# Mutating a helical minibinder against PurS

This site on PurS, a phosphoribosylformylglycinamidine synthase subunit from Puia, posed a problem of mixed chemistry. Its loops and helices presented nonpolar side chains among charged groups and backbone carbonyls. Covering nonpolar surface is generally favorable, but stripping water from a polar group costs energy unless a new partner replaces it.

Target sequence: MTYSVQVKVMPLKELLDPQGKAVMGGLQNLGIRSVNDVRIGKNIYLQIEAGSAEEAKKIAEEAGQKLLANPVMEYFEISVN

Starting binder, 83 residues: SEEEELEELLEIFEEEAKEIIKKLKEEGNEEAAELFKEWFKQFKKHFKKNFKKLKKAGYDLDKIKKMMLASIAETAAFLAALQ

A model of the two together, with the target as the first chain:
């Protein structure tokens, strides 16, 4: 059975996100000044062939750990639909 | 040794970061250069802290180098594009 799985990859919360800071500055220059923080990540959509949702989640977790996230700079969260 | 491997990778990352900062400053983008410098200090600190764990998790040196250089390049490109 094919499962749709999202892997959301984000910069670690304790680290400066320079892309987010630059975007926040750009928003302020456009007059959007009530935004106090921006953090930028990736939402990665996978189609996984598996016997269960639990198995699909484990496959996605392995993909995240081995390739999709940089473990020094990023974390990831998995959602099975 | 593990310590020598870490120092070699840090030298590669530091040389790349110097070039990026220089280019950002030459383009007149002082704010991006300062953001990159601040981020790169944290980048080095976190890399040092986690290097042993990456090796234990089965990453070889080439994969570690490529992942970290990709992160550096992605950050630089994003900051340069937002000017």
């Amino acid at each position: 059975m094919t499962y749709s799985v999202q892997v959301k990859v984000m910069p670690l919360k304790e680290l400066l996100d320079p892309q987010g800071k630059a975007v926040m500055g750009g928003l302020q220059n456009l007059g959007i000044r009530s935004v106090n923080d921006v953090r930028i990540g990736k939402n990665i959509y996978l189609q996984i062939e598996a016997g269960s949702a639990e198995e699909a989640k484990k496959i996605a977790e392995e993909a995240g750990q081995k390739l999709l996230a940089n473990p020094v700079m990023e974390y990831f969260e998995i959602s099975v639909n | 040794s593990e310590e020598e491997e870490l120092e070699e990778l840090l030298e590669i990352f530091e040389e790349e970061a110097k070039e990026i900062i220089k280019k950002l400053k030459e383009e007149g983008n002082e704010e991006a250069a300062e953001l990159f410098k601040e981020w790169f200090k944290q980048f080095k600190k976190h890399f040092k802290k986690n290097f042993k764990k990456l090796k234990k998790a089965g990453y070889d040196l080439d994969k570690i180098k490529k992942m970290m250089l990709a992160s550096i390049a992605e950050t630089a490109a994003f900051l340069a594009a937002l000017q």

All structures and binding effects described here were predicted by a model, and none was measured. Each trial mutated the baseline, meaning the best design up to that point. Residues belong to the binder unless marked as the target's.

## Trial 1: L54->S

L54->S ranked about level with the baseline and was not kept. In helix 2, leucine had rested against target V72, which the shorter serine hardly reached. That contact apparently contributed little.

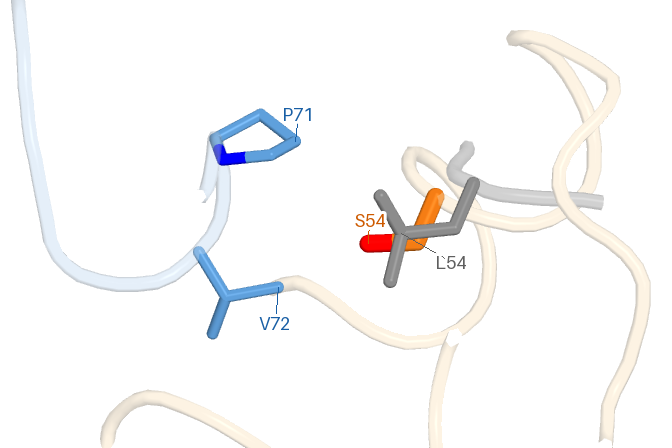
L54->S near target P71 and V72, with the old side chain gray, the new one orange and target residues blue. Only one of the repeated predictions is pictured each time, with dashes for its possible hydrogen bonds; the discussion ignores those that don't recur across predictions.

## Trial 2: E8->R and M67->Q

Together, E8->R and M67->Q outperformed the baseline in silico, and both were kept. Position 8, in helix 1, had no lasting target contact in either form. In helix 3, M67 had lain against target P71, whereas glutamine touched target N70 and hydrogen-bonded to the backbone of target L67 and A69. Nearby, I64 picked up target P71, and Y59 lost its hydrogen bond to the backbone of target Q65. An amide suits exposed backbone and plausibly explained the gain, although neither mutation was tested alone.

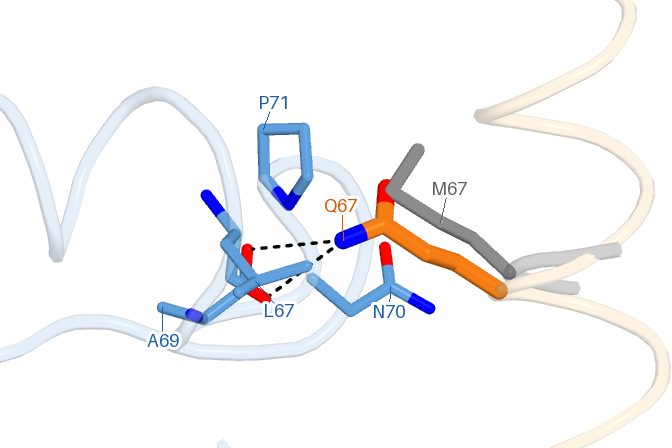
M67->Q with target L67, A69, N70 and P71.

## Trial 3: F47->Q and M68->E

F47->Q with M68->E brought a large predicted loss, and the pair was dropped. F47 in helix 2 had contacted target V72, while M68 in helix 3 had covered target V72 and M73. The variant could not be placed reliably, leaving its contacts unknown. Polar groups probably suited this nonpolar patch poorly, but the two effects could not be separated.

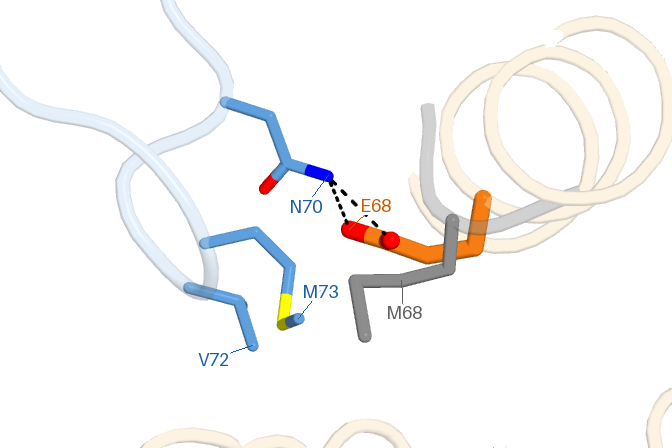
M68->E with target N70, V72 and M73.

## Trial 4: Q42->M and F43->Y

The predicted effect of Q42->M and F43->Y, both in helix 2, was neutral, so the baseline stood. Methionine gave up glutamine's hydrogen bond to the backbone of target L16 but still touched that residue and added target L15. Tyrosine met target M73 as phenylalanine had. Extra packing may have offset the missing bond.

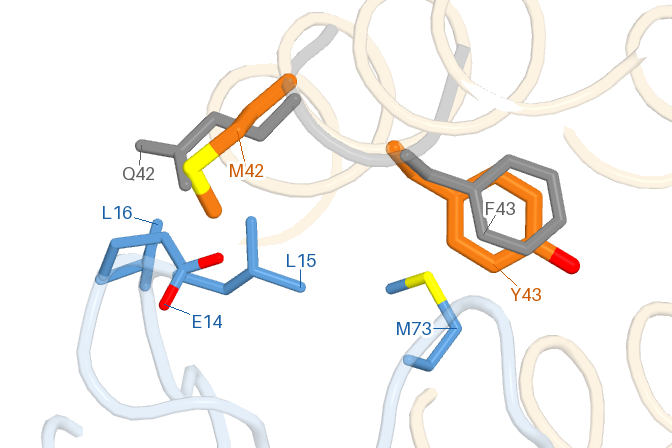
Q42->M and F43->Y near target L15, L16 and M73.

## Trial 5: M68->N

M68->N ranked lower and was set aside. Asparagine traded methionine's packing against target V72 and M73 for a hydrogen bond to target N70. S71 also bonded to target N70, while H46 lost contact with target L12 and V72. The new polar bonds seemingly did not repay the lost nonpolar cover.

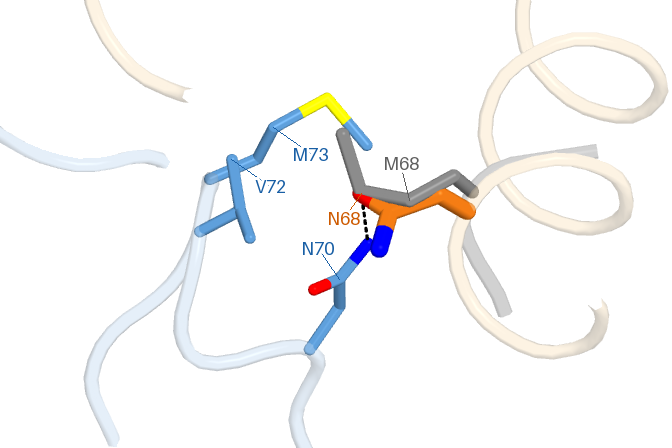
M68->N beside target N70, V72 and M73.

## Trial 6: F47->N

F47->N made the design far less likely to bind, by the model, and was discarded. Asparagine only grazed target V72, where the ring had sat. M68 gained target N70, but W39 lost target L16, and Q67 lost its bond to the backbone of target A69. The bulky ring may have both covered the target and braced the binder's helices.

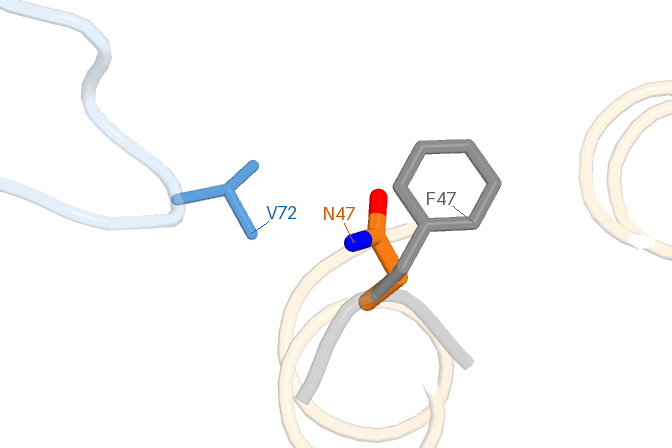
F47->N beside target V72.

## Trial 7: T75->S

T75->S, in helix 3, ranked far lower and was not adopted. Threonine had leaned on target P18, and the serine variant yielded no dependable binding arrangement. Serine keeps the hydroxyl but lacks the methyl group, so it may have been too small to pack against the proline.

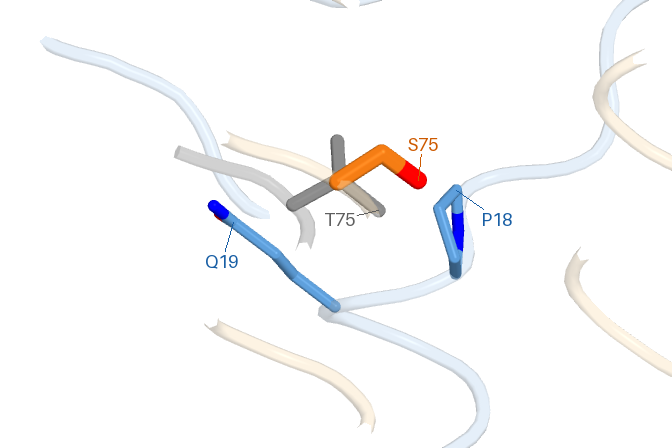
T75->S near target P18 and Q19.

## Trial 8: E74->L

For E74->L, the predicted effect was strongly negative, and glutamate stayed. This helix 3 residue had formed a salt bridge with target K42, which uncharged leucine cannot do. Losing that charge pair was a likely cause, although the variant's placement was too uncertain to show new contacts.

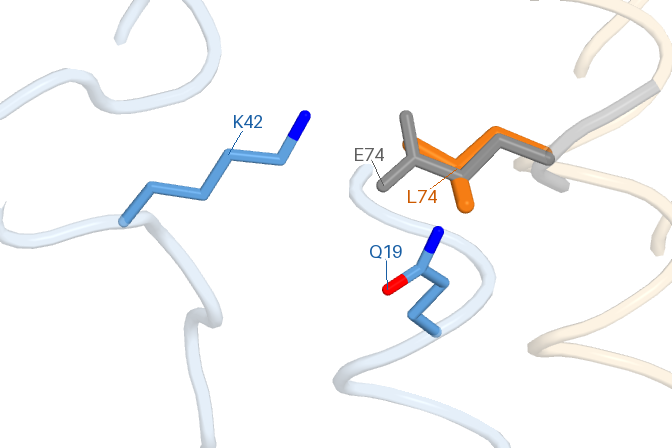
E74->L laid onto the baseline's pose, with target Q19 and K42.

## Trial 9: K63->H

K63->H gave a predicted gain and entered the baseline. At this helix 3 position, lysine and histidine each hydrogen-bonded to the backbone of target K66, so the contacts did not explain the improvement.

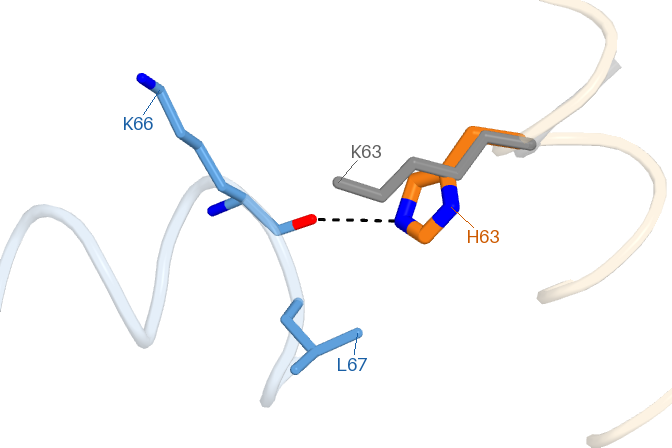
K63->H with target K66 and L67.

## Trial 10: M68->N

Repeated on the baseline carrying H63, M68->N underperformed by a wide margin in silico and was again dropped. As before, packing against target V72 and M73 gave way to hydrogen bonds from N68 and S71 to target N70. Y59 regained its bond to the backbone of target Q65, but W39, L54 and I64 lost target L16, V72 and P71, respectively. Losses on two backgrounds strengthened the case for nonpolar packing here.

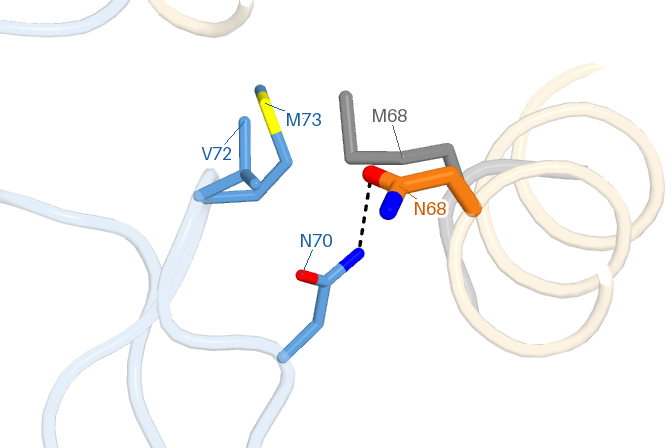
M68->N near target N70, V72 and M73.

## Trial 11: T75->N

With T75->N, the design ranked higher and became the baseline. Asparagine preserved the contact with target P18 and added a hydrogen bond to target Q19. Elsewhere, S71 bonded to target N70, and binder E74 came close to the like-charged target E74. Unlike serine, asparagine was apparently large enough to cover the proline while reaching a polar partner.

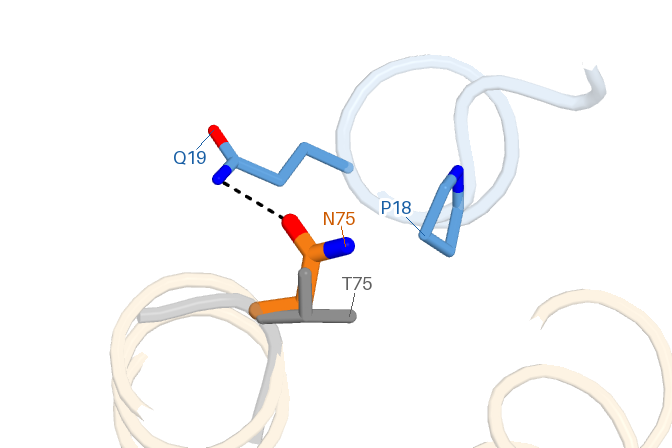
T75->N with target P18 and Q19.

## Trial 12: E31->V and N50->K

E31->V and N50->K, both in helix 2, left the ranking essentially unchanged and were not retained. Position 31 made no stable target contact either way. N50 had made none either, but lysine reached target V72 and hydrogen-bonded to the backbone of target P71 and V72. H46 gained target E14 but lost its own bond to target V72, while L54 lost target V72 and L35 lost target P18. These exchanges may have cancelled out.

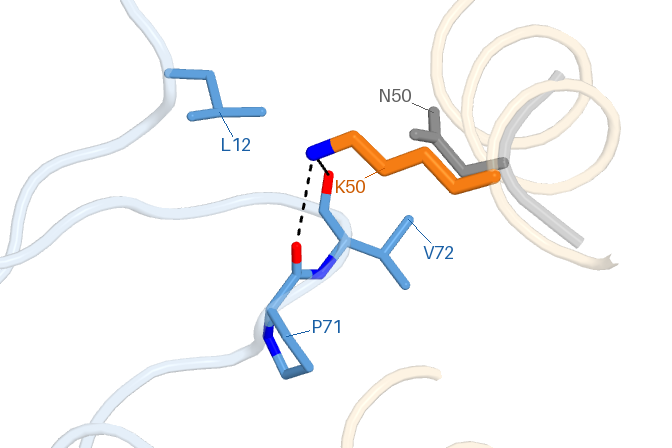
N50->K near target L12, P71 and V72.

## Trial 13: Y59->F

Y59->F produced no clear predicted gain or loss, so tyrosine remained. From the loop before helix 3, either ring lay against target P71, suggesting that the hydroxyl mattered little in this baseline.

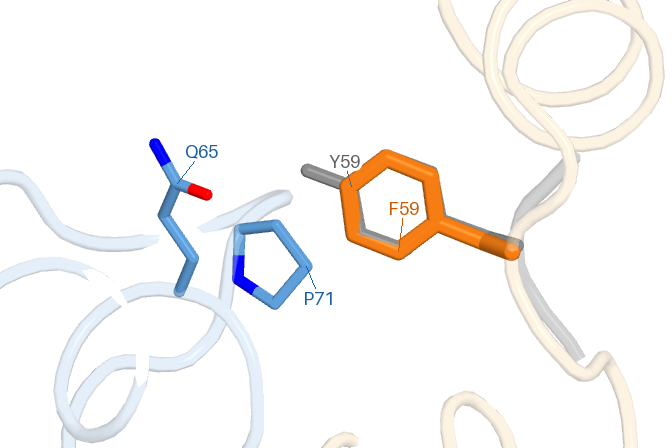
Y59->F with target Q65 and P71.

## Trial 14: K48->R

K48->R performed on a par with the baseline in silico and was not kept. This helix 2 mutation conserved a positive charge, and neither side chain consistently engaged the target.

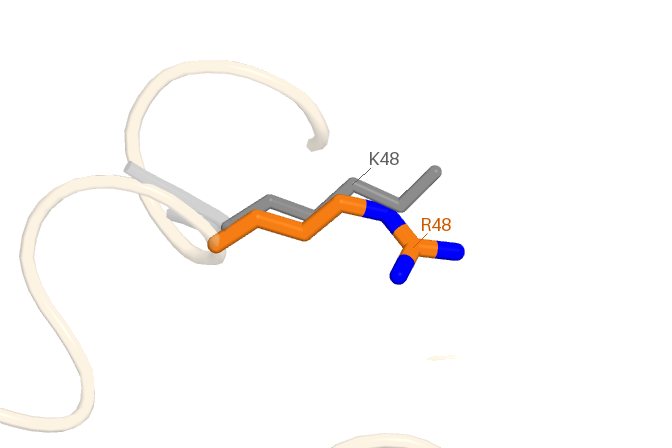
K48->R, with no target residue near enough to draw.

## Trial 15: F47->M and L82->V

Combining F47->M with L82->V caused a large predicted loss, and both were discarded. Methionine still met target V72. Near the end of helix 3, valine kept leucine's contact with target A22 but missed target V23. I64 also lost target P71, and M68 exchanged target M73 for target N70. The missing ring, the shorter reach or both could have been responsible.

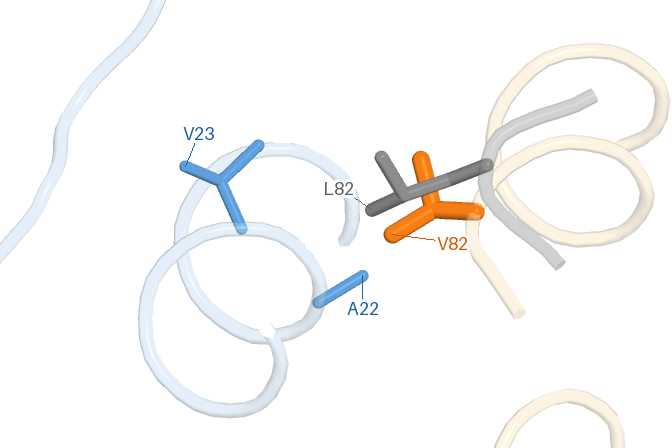
L82->V beside target A22 and V23.

## Trial 16: M68->V

By the model, M68->V made binding less likely, so methionine stayed. Valine touched target V72 but no longer target M73. F43 and I64 gained target V72 and H46 gained target E14, while S71 lost its bond to target N70 and the two chains' E74 residues separated. Nonpolar character alone seemed insufficient, since valine, like asparagine, failed to span the patch.

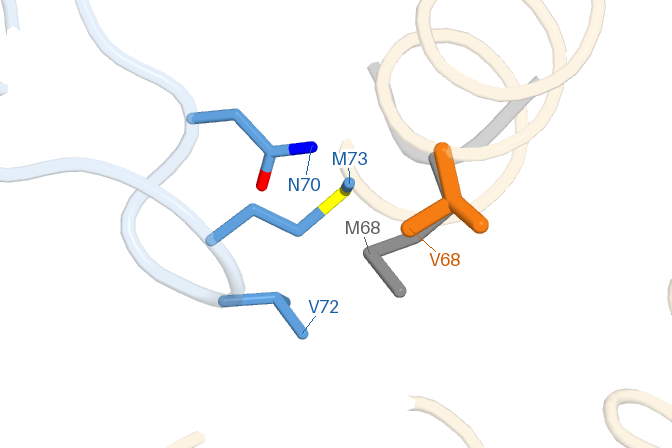
M68->V with target N70, V72 and M73.

## Trial 17: E38->M and F47->V

The helix 2 pair E38->M and F47->V ranked far lower and was rejected. Position 38 only brushed target L16 before and after, while valine largely gave up the ring's contact with target V72. Y59 bonded to the backbone of target Q65 and Q67 gained target P71, but L35, H63 and I64 lost their interactions with target P18, K66 and P71, respectively. Trial 6 made removal of the ring the likelier cause, though neither mutation was isolated here.

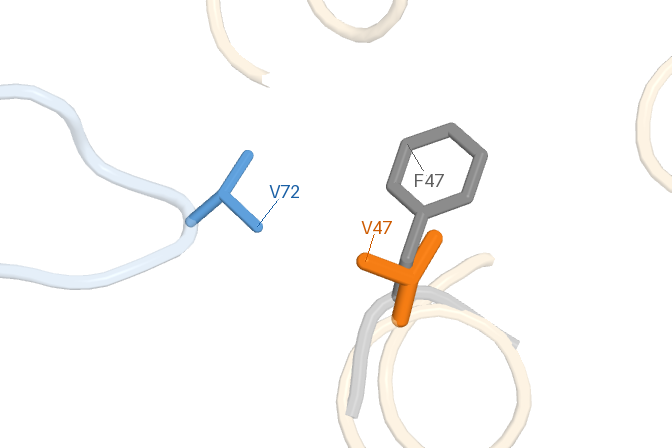
F47->V beside target V72.

## The final design

The best design was the baseline from trial 11, carrying E8->R, K63->H, M67->Q and T75->N. It ranked far higher than the start, and its interface was predicted with confidence.

Final sequence: SEEEELERLLEIFEEEAKEIIKKLKEEGNEEAAELFKEWFKQFKKHFKKNFKKLKKAGYDLDHIKKQMLASIAENAAFLAALQ

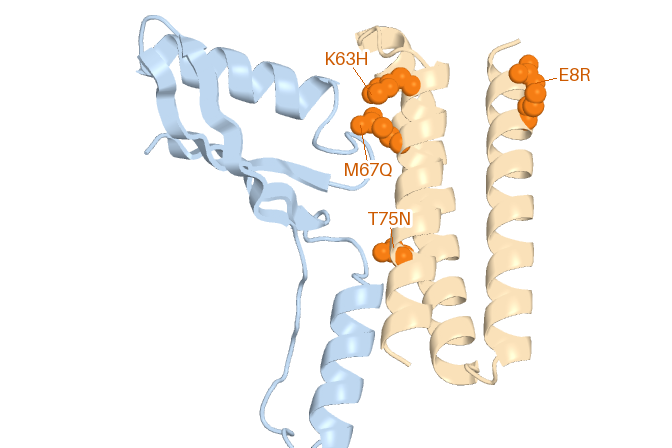
The final complex, with the target pale blue, the binder pale orange and side chains that differ from the start as orange spheres.

## What this target wants from a binder

The predictions favored large nonpolar side chains over target V72 and M73, with phenylalanine at 47 and methionine at 68. Every variant lacking F47 ranked far lower, although only one changed it alone. L35, W39, F78, L79 and L82 covered a second patch, running from target L16 to V23, but were not tested individually.

Around this packing, the model preferred matched polar groups: glutamate at 74 facing target K42, asparagine at 75 meeting target P18 and Q19, and histidine at 63. Glutamine at 67, bonded to the target backbone, probably helped too. Positions 48, 54 and 59 tolerated the mutations tried.

The predictions argued against shortening the side chains at 47 and 68 or making them polar, shrinking 75 to serine, and removing the charge at 74. Added hydrogen bonds did not by themselves improve predicted binding, and they were a poor trade for packing against target V72 and M73.